# Antibody changes against a Bacillales DUF3243 protein

The target is a DUF3243 domain-containing protein from Bacillales.

Target sequence: MLSSFEGFKSYLGDKVSKGEKLGMNEEQLAKTAQKVADYLAKHEEPRNREENLLHELWKVGDKEQQHHLANMLVRLVQ

Starting antibody Fv, numbered sequentially along each chain: VH: QVQLVQSGAEVKKPGASVKVSCKAFGYTLTDYAMHWVRQAPGQGLEWVGWISADESDTNYAQKFQGRVTMTRDTSISTAYMELSRLRSDDTAVYYCARHDIEIGGADIWGQGTMVTVSS VL: DIQMTQSPSSVSASVGDRVTIACRASESIIFFLNWYQQRPGKAPQLLIYAADELESGVPSRFSGSGSGTDFTLTINSLQPEDFATYYCQQGFSDPFTFGGGTKLEIK

This is the structural model for those sequences.
Amino acid sequence: MLSSFEGFKSYLGDKVSKGEKLGMNEEQLAKTAQKVADYLAKHEEPRNREENLLHELWKVGDKEQQHHLANMLVRLVQ
Amino acid sequence: QVQLVQSGAEVKKPGASVKVSCKAFGYTLTDYAMHWVRQAPGQGLEWVGWISADESDTNYAQKFQGRVTMTRDTSISTAYMELSRLRSDDTAVYYCARHDIEIGGADIWGQGTMVTVSS
Amino acid sequence: DIQMTQSPSSVSASVGDRVTIACRASESIIFFLNWYQQRPGKAPQLLIYAADELESGVPSRFSGSGSGTDFTLTINSLQPEDFATYYCQQGFSDPFTFGGGTKLEIK
């Protein structure tokens, strides 16, 4: 499911849309995306170039930078 | 203080419809999505569907598609679940439950409404 | 749909015992796993959310663990009020399916 970047974007888009329907605002979406990204960075290997780039960016960021990257990912799929 | 109070027990014939109400106290109904969950006698919990917080968007489990409608009336802080073309295997306790965004789960449950479908 | 499998379906235990209950998802739900307690004749009550976070007012003898597909609820030093049925539920993707339940009975 998450083996391609297009598949990843489609999946994330579905989750963001569901969160919006549940009443999540942009900050709550970004916070949730940050927690999910932290989990994936610890438990999943990147499966393509795009995921590897995101993984490397995540690793060098502090919590604030990670939050902003998570927010950008949310906006990418809205 | 925060509470969901459901309508009373119903006895129905096969083929009829039932509409269960769920009145919210102590919070604004439209700030939270609402789940509906049922439990047949001696059985586990089964998710029926939900109605969204911001708009009356709904999503139903596949087995209920075309038979269930979830609505709300914000003027009286009440959510509804209507199930049509009832069958004997629809006999169950039906619960409404508030979805809490922060926890991602159902934090407040109604007391349940027994719906009995018999010939 | 994500299938949730609980084991065991029932367990007999004594006051003071330690009990563990397992819940497995058919695909990864990351950490979006809730545990509910249902006492006989009562509505379910939320115990644990996000796999390991205790809901307000839940005694510390309850704990949750796991991520991905395998999750565990642990009850340390069982009390009389803990004899109930426990359900896991995934909160990852609708339909938000429940496990089949685990009935905890007094031995």
């Amino acid at each position: 499911m998450l083996s391609s970047f297009e598949g990843f974007k489609s999946y994330l888009g579905d989750k963001v849309s569901k969160g919006e329907k549940l009443g999540m605002n942009e900050e709550q979406l970004a916070k949730t995306a940050q927690k999910v990204a932290d989990y994936l960075a610890k438990h999943e290997e990147p499966r393509n170039r795009e995921e590897n780039l995101l993984h490397e960016l995540w690793k060098v960021g502090d919590k604030e930078q990670q939050h902003h990257l998570a927010n950008m990912l949310v906006r990418l799929v809205q | 203080q925060v509470q969901l109070v459901q309508s009373g027990a119903e006895v129905k014939k096969p083929g009829a419809s039932v509409k269960v109400s769920c009145k919210a106290f102590g919070y604004t109904l439209t700030d939270y999505a609402m789940h509906w969950v049922r439990q047949a006698p001696g059985q586990g919990l089964e998710w029926v569907g939900w109605i969204s917080a911001d708009e009356s968007d709904t999503n139903y489990a596949q087995k209920f598609q075309g038979r269930v409608t979830m609505t709300r009336d914000t003027s009286i802080s009440t959510a509804y679940m209507e199930l049509s073309r009832l069958r004997s295997d629809d006999t169950a306790v039906y619960y409404c439950a508030r979805h809490d965004i922060e926890i991602g789960g159902a934090d407040i449950w109604g007391q349940g409404t027994m719906v009995t479908v018999s010939s | 749909d994500i299938q949730m499998t609980q084991s065991p379906s029932s367990v007999s235990a004594s006051v003071g015992d330690r009990v563990t209950i397992a819940c497995r998802a058919s695909e990864s739900i990351i950490f979006f796993l809730n545990w509910y307690q249902q006492r006989p004749g009562k509505a379910p009550q939320l115990l644990i959310y996000a796999a390991d976070e205790l809901e307000s007012g839940v005694p510390s003898r309850f704990s949750g663990s796991g991520s991905g597909t395998d999750f565990t609820l642990t009850i340390n030093s069982l009390q009389p009020e803990d004899f109930a049925t426990y359900y896991c539920q995934q909160g990852f993707s609708d339909p938000f399916t429940f496990g089949g339940g685990t009935k905890l009975e007094i031995k």

All structures and binding outcomes here are computed predictions, with no measurements behind them.

## Design 1

What happens on changing light-chain Ile30 to Thr and Phe32 to Leu?

The result is expected to be a weaker binder than the starting antibody, which remains the current lead. Both changes reduce hydrophobic surface in CDR-L1, but neither antibody is placed reliably on the target, so contacts cannot explain the loss.

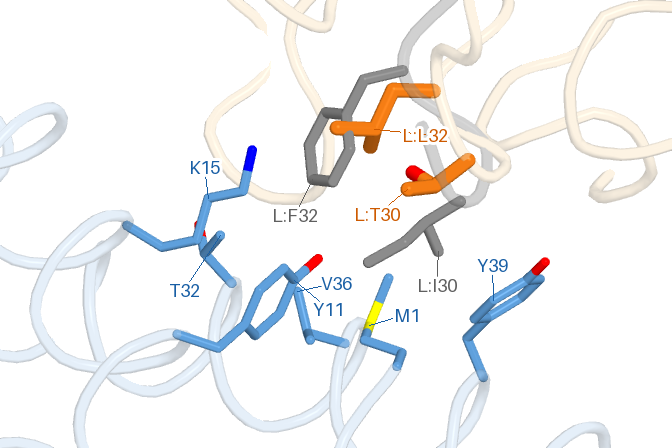
Light-chain Ile30 to Thr and Phe32 to Leu, with old side chains gray, new ones orange, and target Met1, Tyr11, Lys15, Thr32, Val36 and Tyr39 blue. In every panel, a dashed line is a polar contact in that particular model; the discussion ignores those that don't recur across predictions.

## Design 2

How does light-chain Phe32 to Leu fare alongside light-chain Phe92 to Met?

This pair is predicted to be deleterious. It removes aromatic rings from CDR-L1 and CDR-L3, but the binding arrangement is uncertain and their effects cannot be separated.

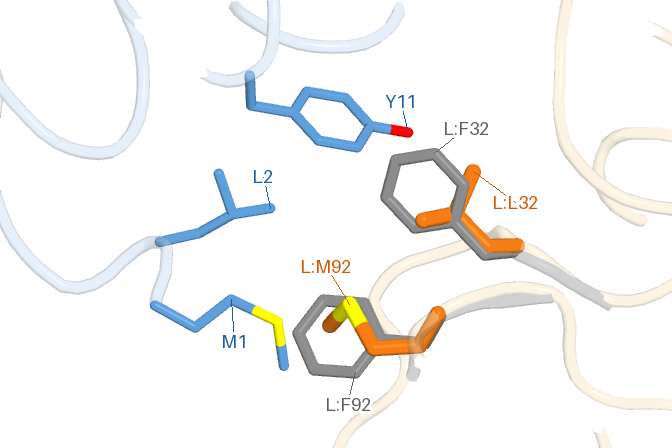
Light-chain Phe92 to Met and Phe32 to Leu with target Met1, Leu2 and Tyr11, the old binder overlaid on the new pose.

## Design 3

What does heavy-chain Ser52 to Thr do?

A weaker binder is expected. Threonine keeps the hydroxyl at this CDR-H2 position and adds a methyl group. Crowding is possible, though there is no dependable model of the complex to show it.

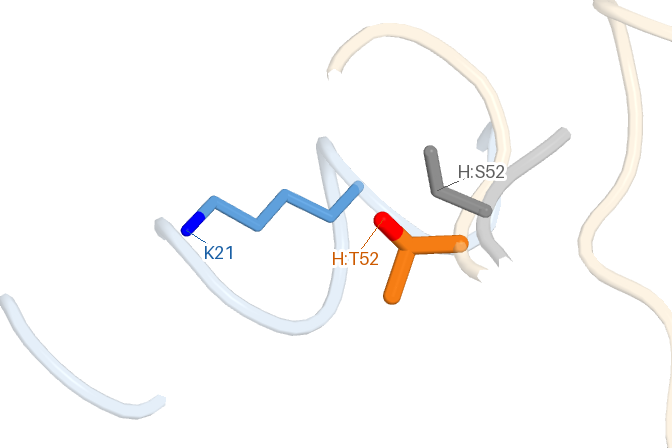
Heavy-chain Ser52 to Thr, with target Lys21.

## Design 4

What comes of combining heavy-chain Ser52 to Asn with light-chain Ile30 to Tyr?

The combination is predicted to be deleterious. Both side chains grow, in CDR-H2 and CDR-L1 respectively, but the antibody's placement is too doubtful to suggest a cause.

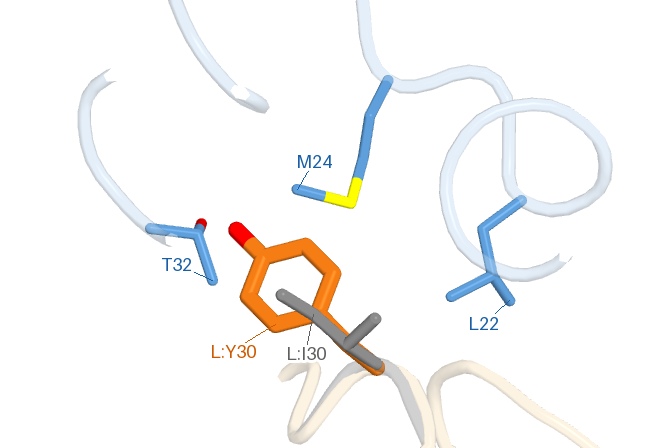
Light-chain Ile30 to Tyr with target Leu22, Met24 and Thr32, the old binder overlaid on the new pose.

## Design 5

How does the antibody respond to heavy-chain His99 to Trp?

It is expected to be a weaker binder. A small polar ring in CDR-H3 gives way to a larger, more hydrophobic one, with no trustworthy contacts to compare.

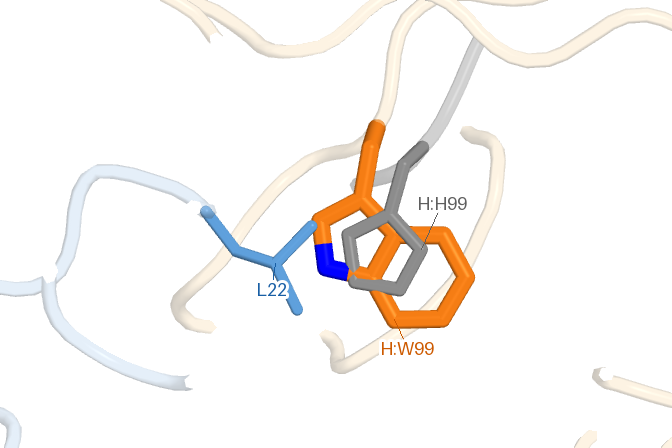
Heavy-chain His99 to Trp, with target Leu22.

## Design 6

What is the effect of light-chain Asp94 to Asn?

The change is predicted to be deleterious, so the starting antibody is still the current lead. Asparagine keeps roughly the same shape in CDR-L3 without the negative charge. That suggests the charge matters, although neither complex is modelled with confidence.

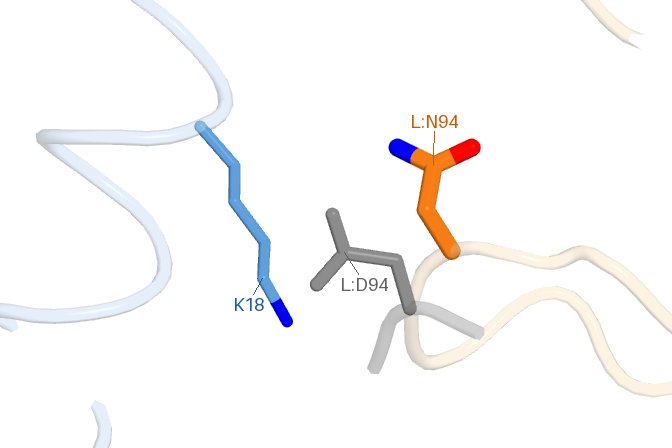
Light-chain Asp94 to Asn, with target Lys18.

## Design 7

What follows from heavy-chain Glu102 to Asp together with light-chain Ile30 to Met?

This design is expected to be a stronger binder and becomes the current lead, carrying both changes forward. A credible binding arrangement now emerges. Light-chain Met30 in CDR-L1 rests against Val36, Tyr39 and Leu40 on a target helix, while the shortened heavy-chain Asp102 in CDR-H3 only grazes target Gln28.

Flexible, unbranched methionine plausibly molds itself to that hydrophobic patch. Since the changes arrive together, however, neither can take sole credit.

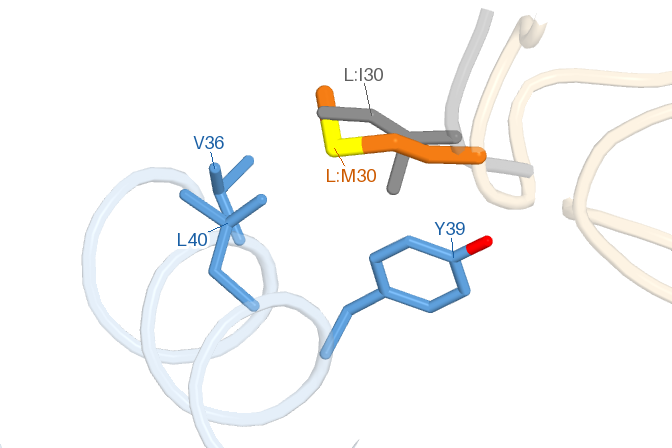
Light-chain Ile30 to Met, with target Val36, Tyr39 and Leu40.

## Design 8

How does heavy-chain Ile101 to Pro affect the current lead?

It is predicted to be strongly beneficial and is kept. Isoleucine at this CDR-H3 position lies against target Gln28, whereas proline meets Gly23 and Met24 in a target loop. Glycine has no side chain, which may let a compact ring sit close to the target backbone. Proline also restricts its own backbone and could hold CDR-H3 in a suitable shape.

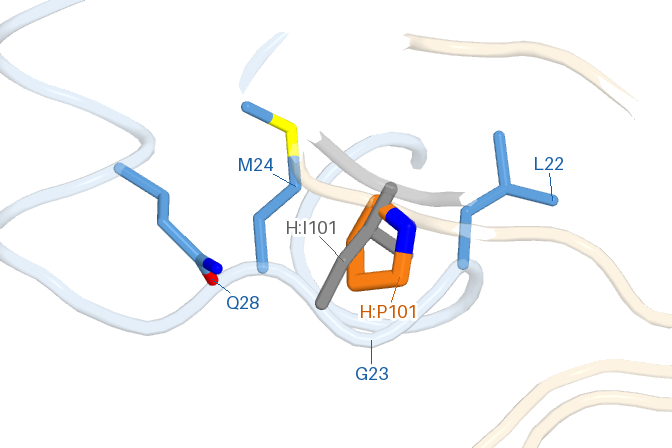
Heavy-chain Ile101 to Pro, with target Leu22, Gly23, Met24 and Gln28.

## Design 9

What does reversing a charge with light-chain Glu53 to Lys do?

The reversal is predicted to be about neutral, and the current lead stays. Neither side chain at this CDR-L2 position keeps in contact with the target, which probably explains the indifference.

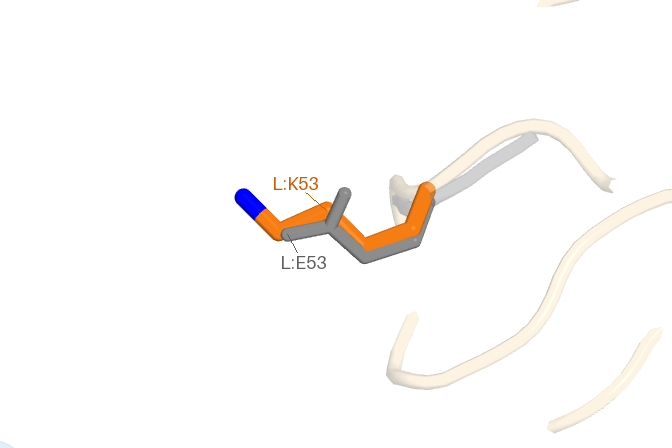
Light-chain Glu53 to Lys, with no target residue near enough to draw.

## Design 10

How does heavy-chain His99 to Met fare?

A much weaker binder is expected. In the current lead, this CDR-H3 histidine presses against target Leu22; with methionine, the antibody no longer has a reliable placement. A hydrophobic side chain might seem a natural partner for leucine, but histidine's flat shape or polar nitrogens may supply something methionine lacks.

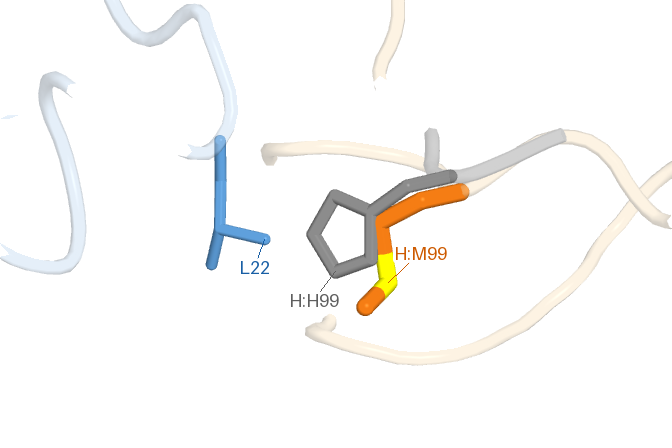
Heavy-chain His99 to Met, with target Leu22.

## Design 11

What about heavy-chain His99 to Val?

This is predicted to be strongly deleterious. Short, branched valine replaces the ring that meets target Leu22, and the whole binding arrangement becomes uncertain. Tryptophan and methionine also lose in their comparisons, so neither aromaticity nor hydrophobicity seems sufficient. The position appears to favor histidine's particular size and polarity.

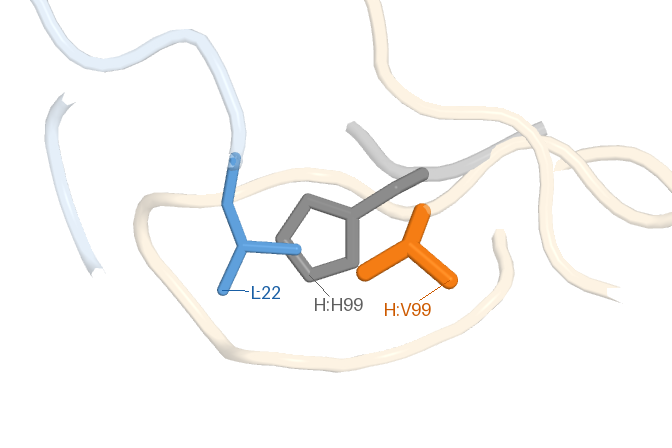
Heavy-chain His99 to Val with target Leu22, the variant overlaid on the earlier design's pose.

## Design 12

What does light-chain Phe32 to Leu do on its own?

The design is expected to be a far weaker binder. Phenylalanine in CDR-L1 lies on the helical target residues Thr32 and Val36, while leucine makes no lasting contact. Both are hydrophobic, so the ring's reach and breadth probably matter. This change may also have contributed to the losses in Designs 1 and 2.

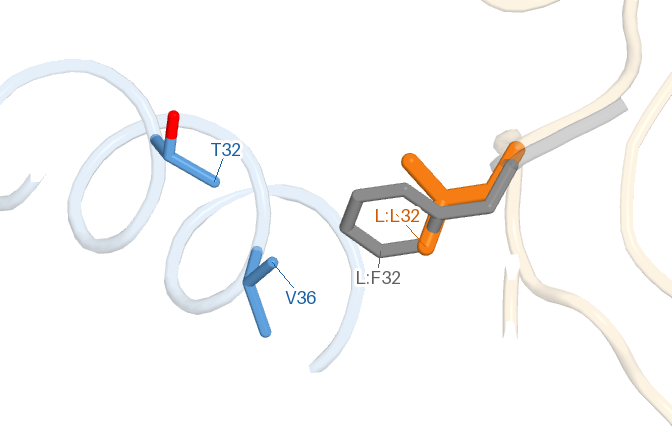
Light-chain Phe32 to Leu, with target Thr32 and Val36.

## Design 13

How does the neighboring change, light-chain Phe31 to Ile, turn out?

It is predicted to be deleterious. Phenylalanine spans target Lys35, Val36 and Tyr39, but isoleucine reaches only Lys35. The smaller, branched side chain seems unable to bridge successive turns of the helix as the ring does.

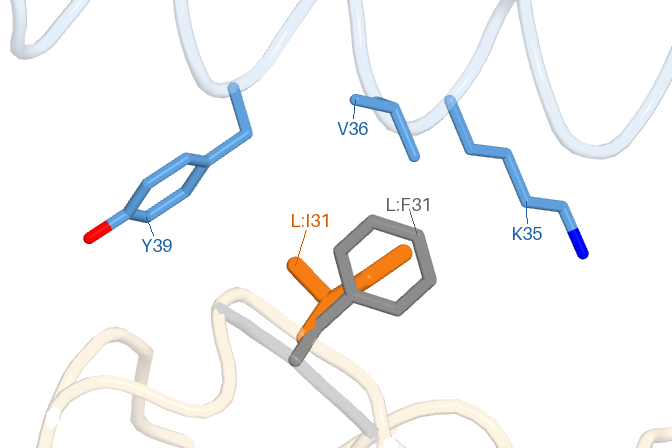
Light-chain Phe31 to Ile, with target Lys35, Val36 and Tyr39.

## Design 14

What happens when light-chain Glu53 to Lys is paired with light-chain Phe96 to Leu?

The pair is predicted to be beneficial, and both changes enter the current lead. Light-chain position 53 still has no persistent target contact. In CDR-L3, Phe96 just brushes target Leu22, and its replacement just brushes target Lys18.

Because Glu53 to Lys alone is about neutral in Design 9, the gain probably depends on Leu96, by itself or in combination. Such faint contacts do not explain why.

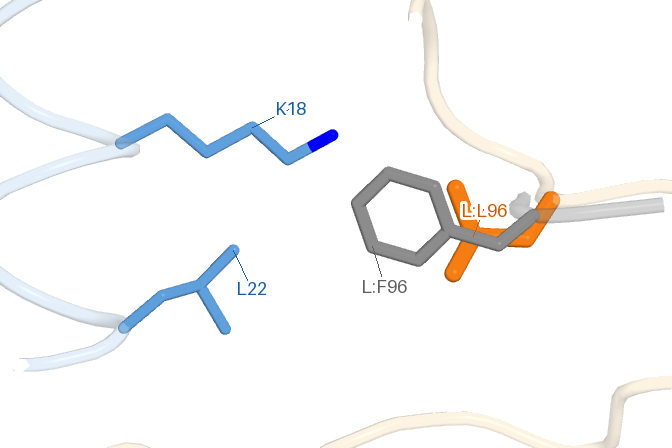
Light-chain Phe96 to Leu, with target Lys18 and Leu22.

## Design 15

Where do heavy-chain Ala53 to Pro and Gly105 to Ser leave the antibody?

Together they are predicted to be roughly neutral, and neither is kept. Ala53 in CDR-H2 forms a backbone-to-backbone hydrogen bond with target Lys21. Proline, which has no backbone NH, instead nestles against target Leu22 and Gly23, so new packing may offset the lost bond. Position 105 in CDR-H3 makes no consistent target contact with either residue.

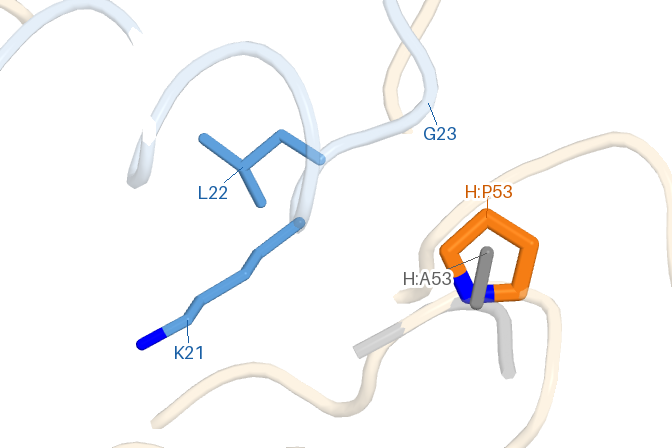
Heavy-chain Ala53 to Pro, with target Lys21, Leu22 and Gly23.

## Design 16

What results from heavy-chain Pro101 to Trp with light-chain Asp94 to Asn?

A much weaker binder is expected. Tryptophan contacts target Leu22 and Met24 in place of proline's Gly23 and Met24. The salt bridge from light-chain Asp94 to target Lys18 dwindles to a glancing contact. The antibody also shifts: heavy-chain Ala33 loses target Leu22, and heavy-chain Trp50 and Ser52 lose target Lys21.

The bulky ring may push the heavy chain out of position, but Asp94 to Asn is unfavorable alone in Design 6, so both changes could contribute.

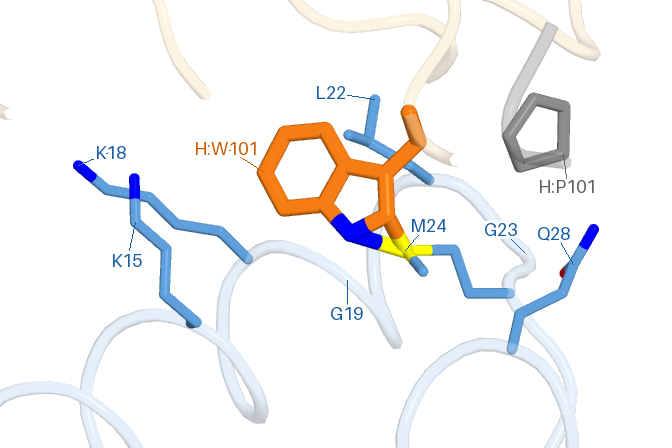
Heavy-chain Pro101 to Trp, with target Lys15, Lys18, Gly19, Leu22, Gly23, Met24 and Gln28.

## Design 17

How do heavy-chain Asp57 to Lys and light-chain Gly91 to Glu fare together?

They are predicted to be deleterious. Asp57 in CDR-H2 lies against target Lys21 and forms a salt bridge with it. Lysine keeps the contact but puts like charges together, a likely cost despite a new hydrogen bond from heavy-chain Ser56 to Lys21. In CDR-L3, Gly91 skims target Lys18, yet glutamate finds no stable partner. Neither change is tested separately.

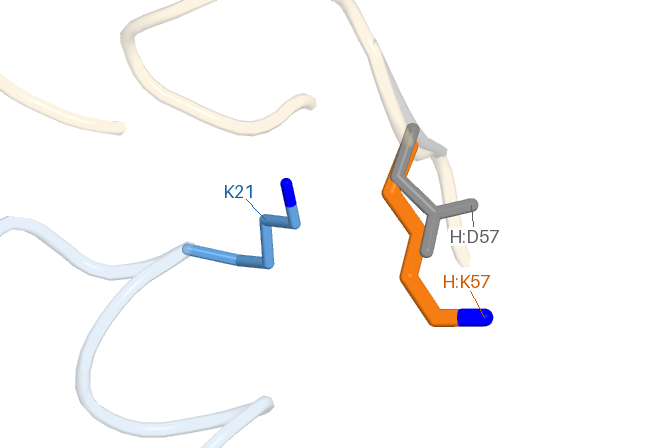
Heavy-chain Asp57 to Lys, with target Lys21.

## Which design is best overall?

Design 14 is expected to be a far stronger binder than the starting antibody, and its interface is modelled with confidence. It carries heavy-chain Ile101 to Pro and Glu102 to Asp, plus light-chain Ile30 to Met, Glu53 to Lys and Phe96 to Leu.

Final sequence: VH: QVQLVQSGAEVKKPGASVKVSCKAFGYTLTDYAMHWVRQAPGQGLEWVGWISADESDTNYAQKFQGRVTMTRDTSISTAYMELSRLRSDDTAVYYCARHDPDIGGADIWGQGTMVTVSS VL: DIQMTQSPSSVSASVGDRVTIACRASESIMFFLNWYQQRPGKAPQLLIYAADKLESGVPSRFSGSGSGTDFTLTINSLQPEDFATYYCQQGFSDPLTFGGGTKLEIK

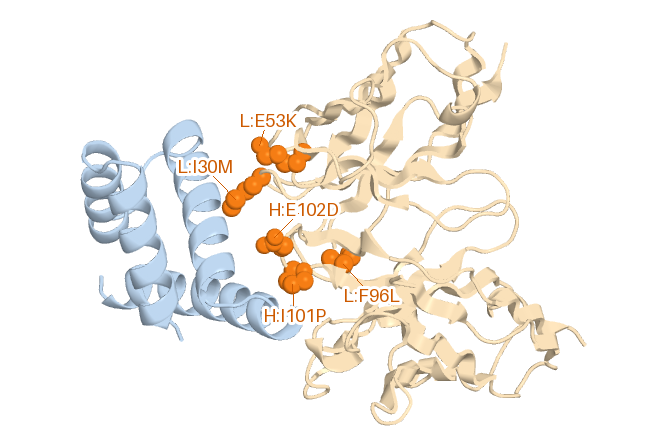
The whole final complex, with the target pale blue, the binder pale orange and side chains that differ from the start as orange spheres.

## What does this target want from a binder?

Along the helical surface of target Thr32, Lys35, Val36, Tyr39 and Leu40, the predictions favor broad hydrophobic cover: aromatic rings at light-chain Phe31 and Phe32, beside a flexible Met30. The support for methionine comes jointly with heavy-chain Asp102, which hydrogen-bonds to target Gln28 in the final model.

Around target Leu22, Gly23 and Met24, they favor compact rings at heavy-chain His99 and Pro101. Heavy-chain Ala33 and Trp50 also cover Leu22, while Trp50, a small Ser52 and the Ala53 backbone engage target Lys21.

The favored charges are acids facing lysines, with heavy-chain Asp57 paired to target Lys21 and light-chain Asp94 to target Lys18. Backbone hydrogen bonds link light-chain Gly68 to target Tyr39 and light-chain Phe92 to target Lys15. Light-chain Leu96 is preferred alongside Lys53, for no clear structural reason.

The predictions argue against trading the CDR-L1 rings for smaller aliphatic side chains, replacing heavy-chain His99, or enlarging heavy-chain Ser52. Removing either salt-bridging acid or putting tryptophan at heavy-chain position 101 also looks unfavorable, though the evidence at heavy-chain positions 57 and 101 comes from paired changes.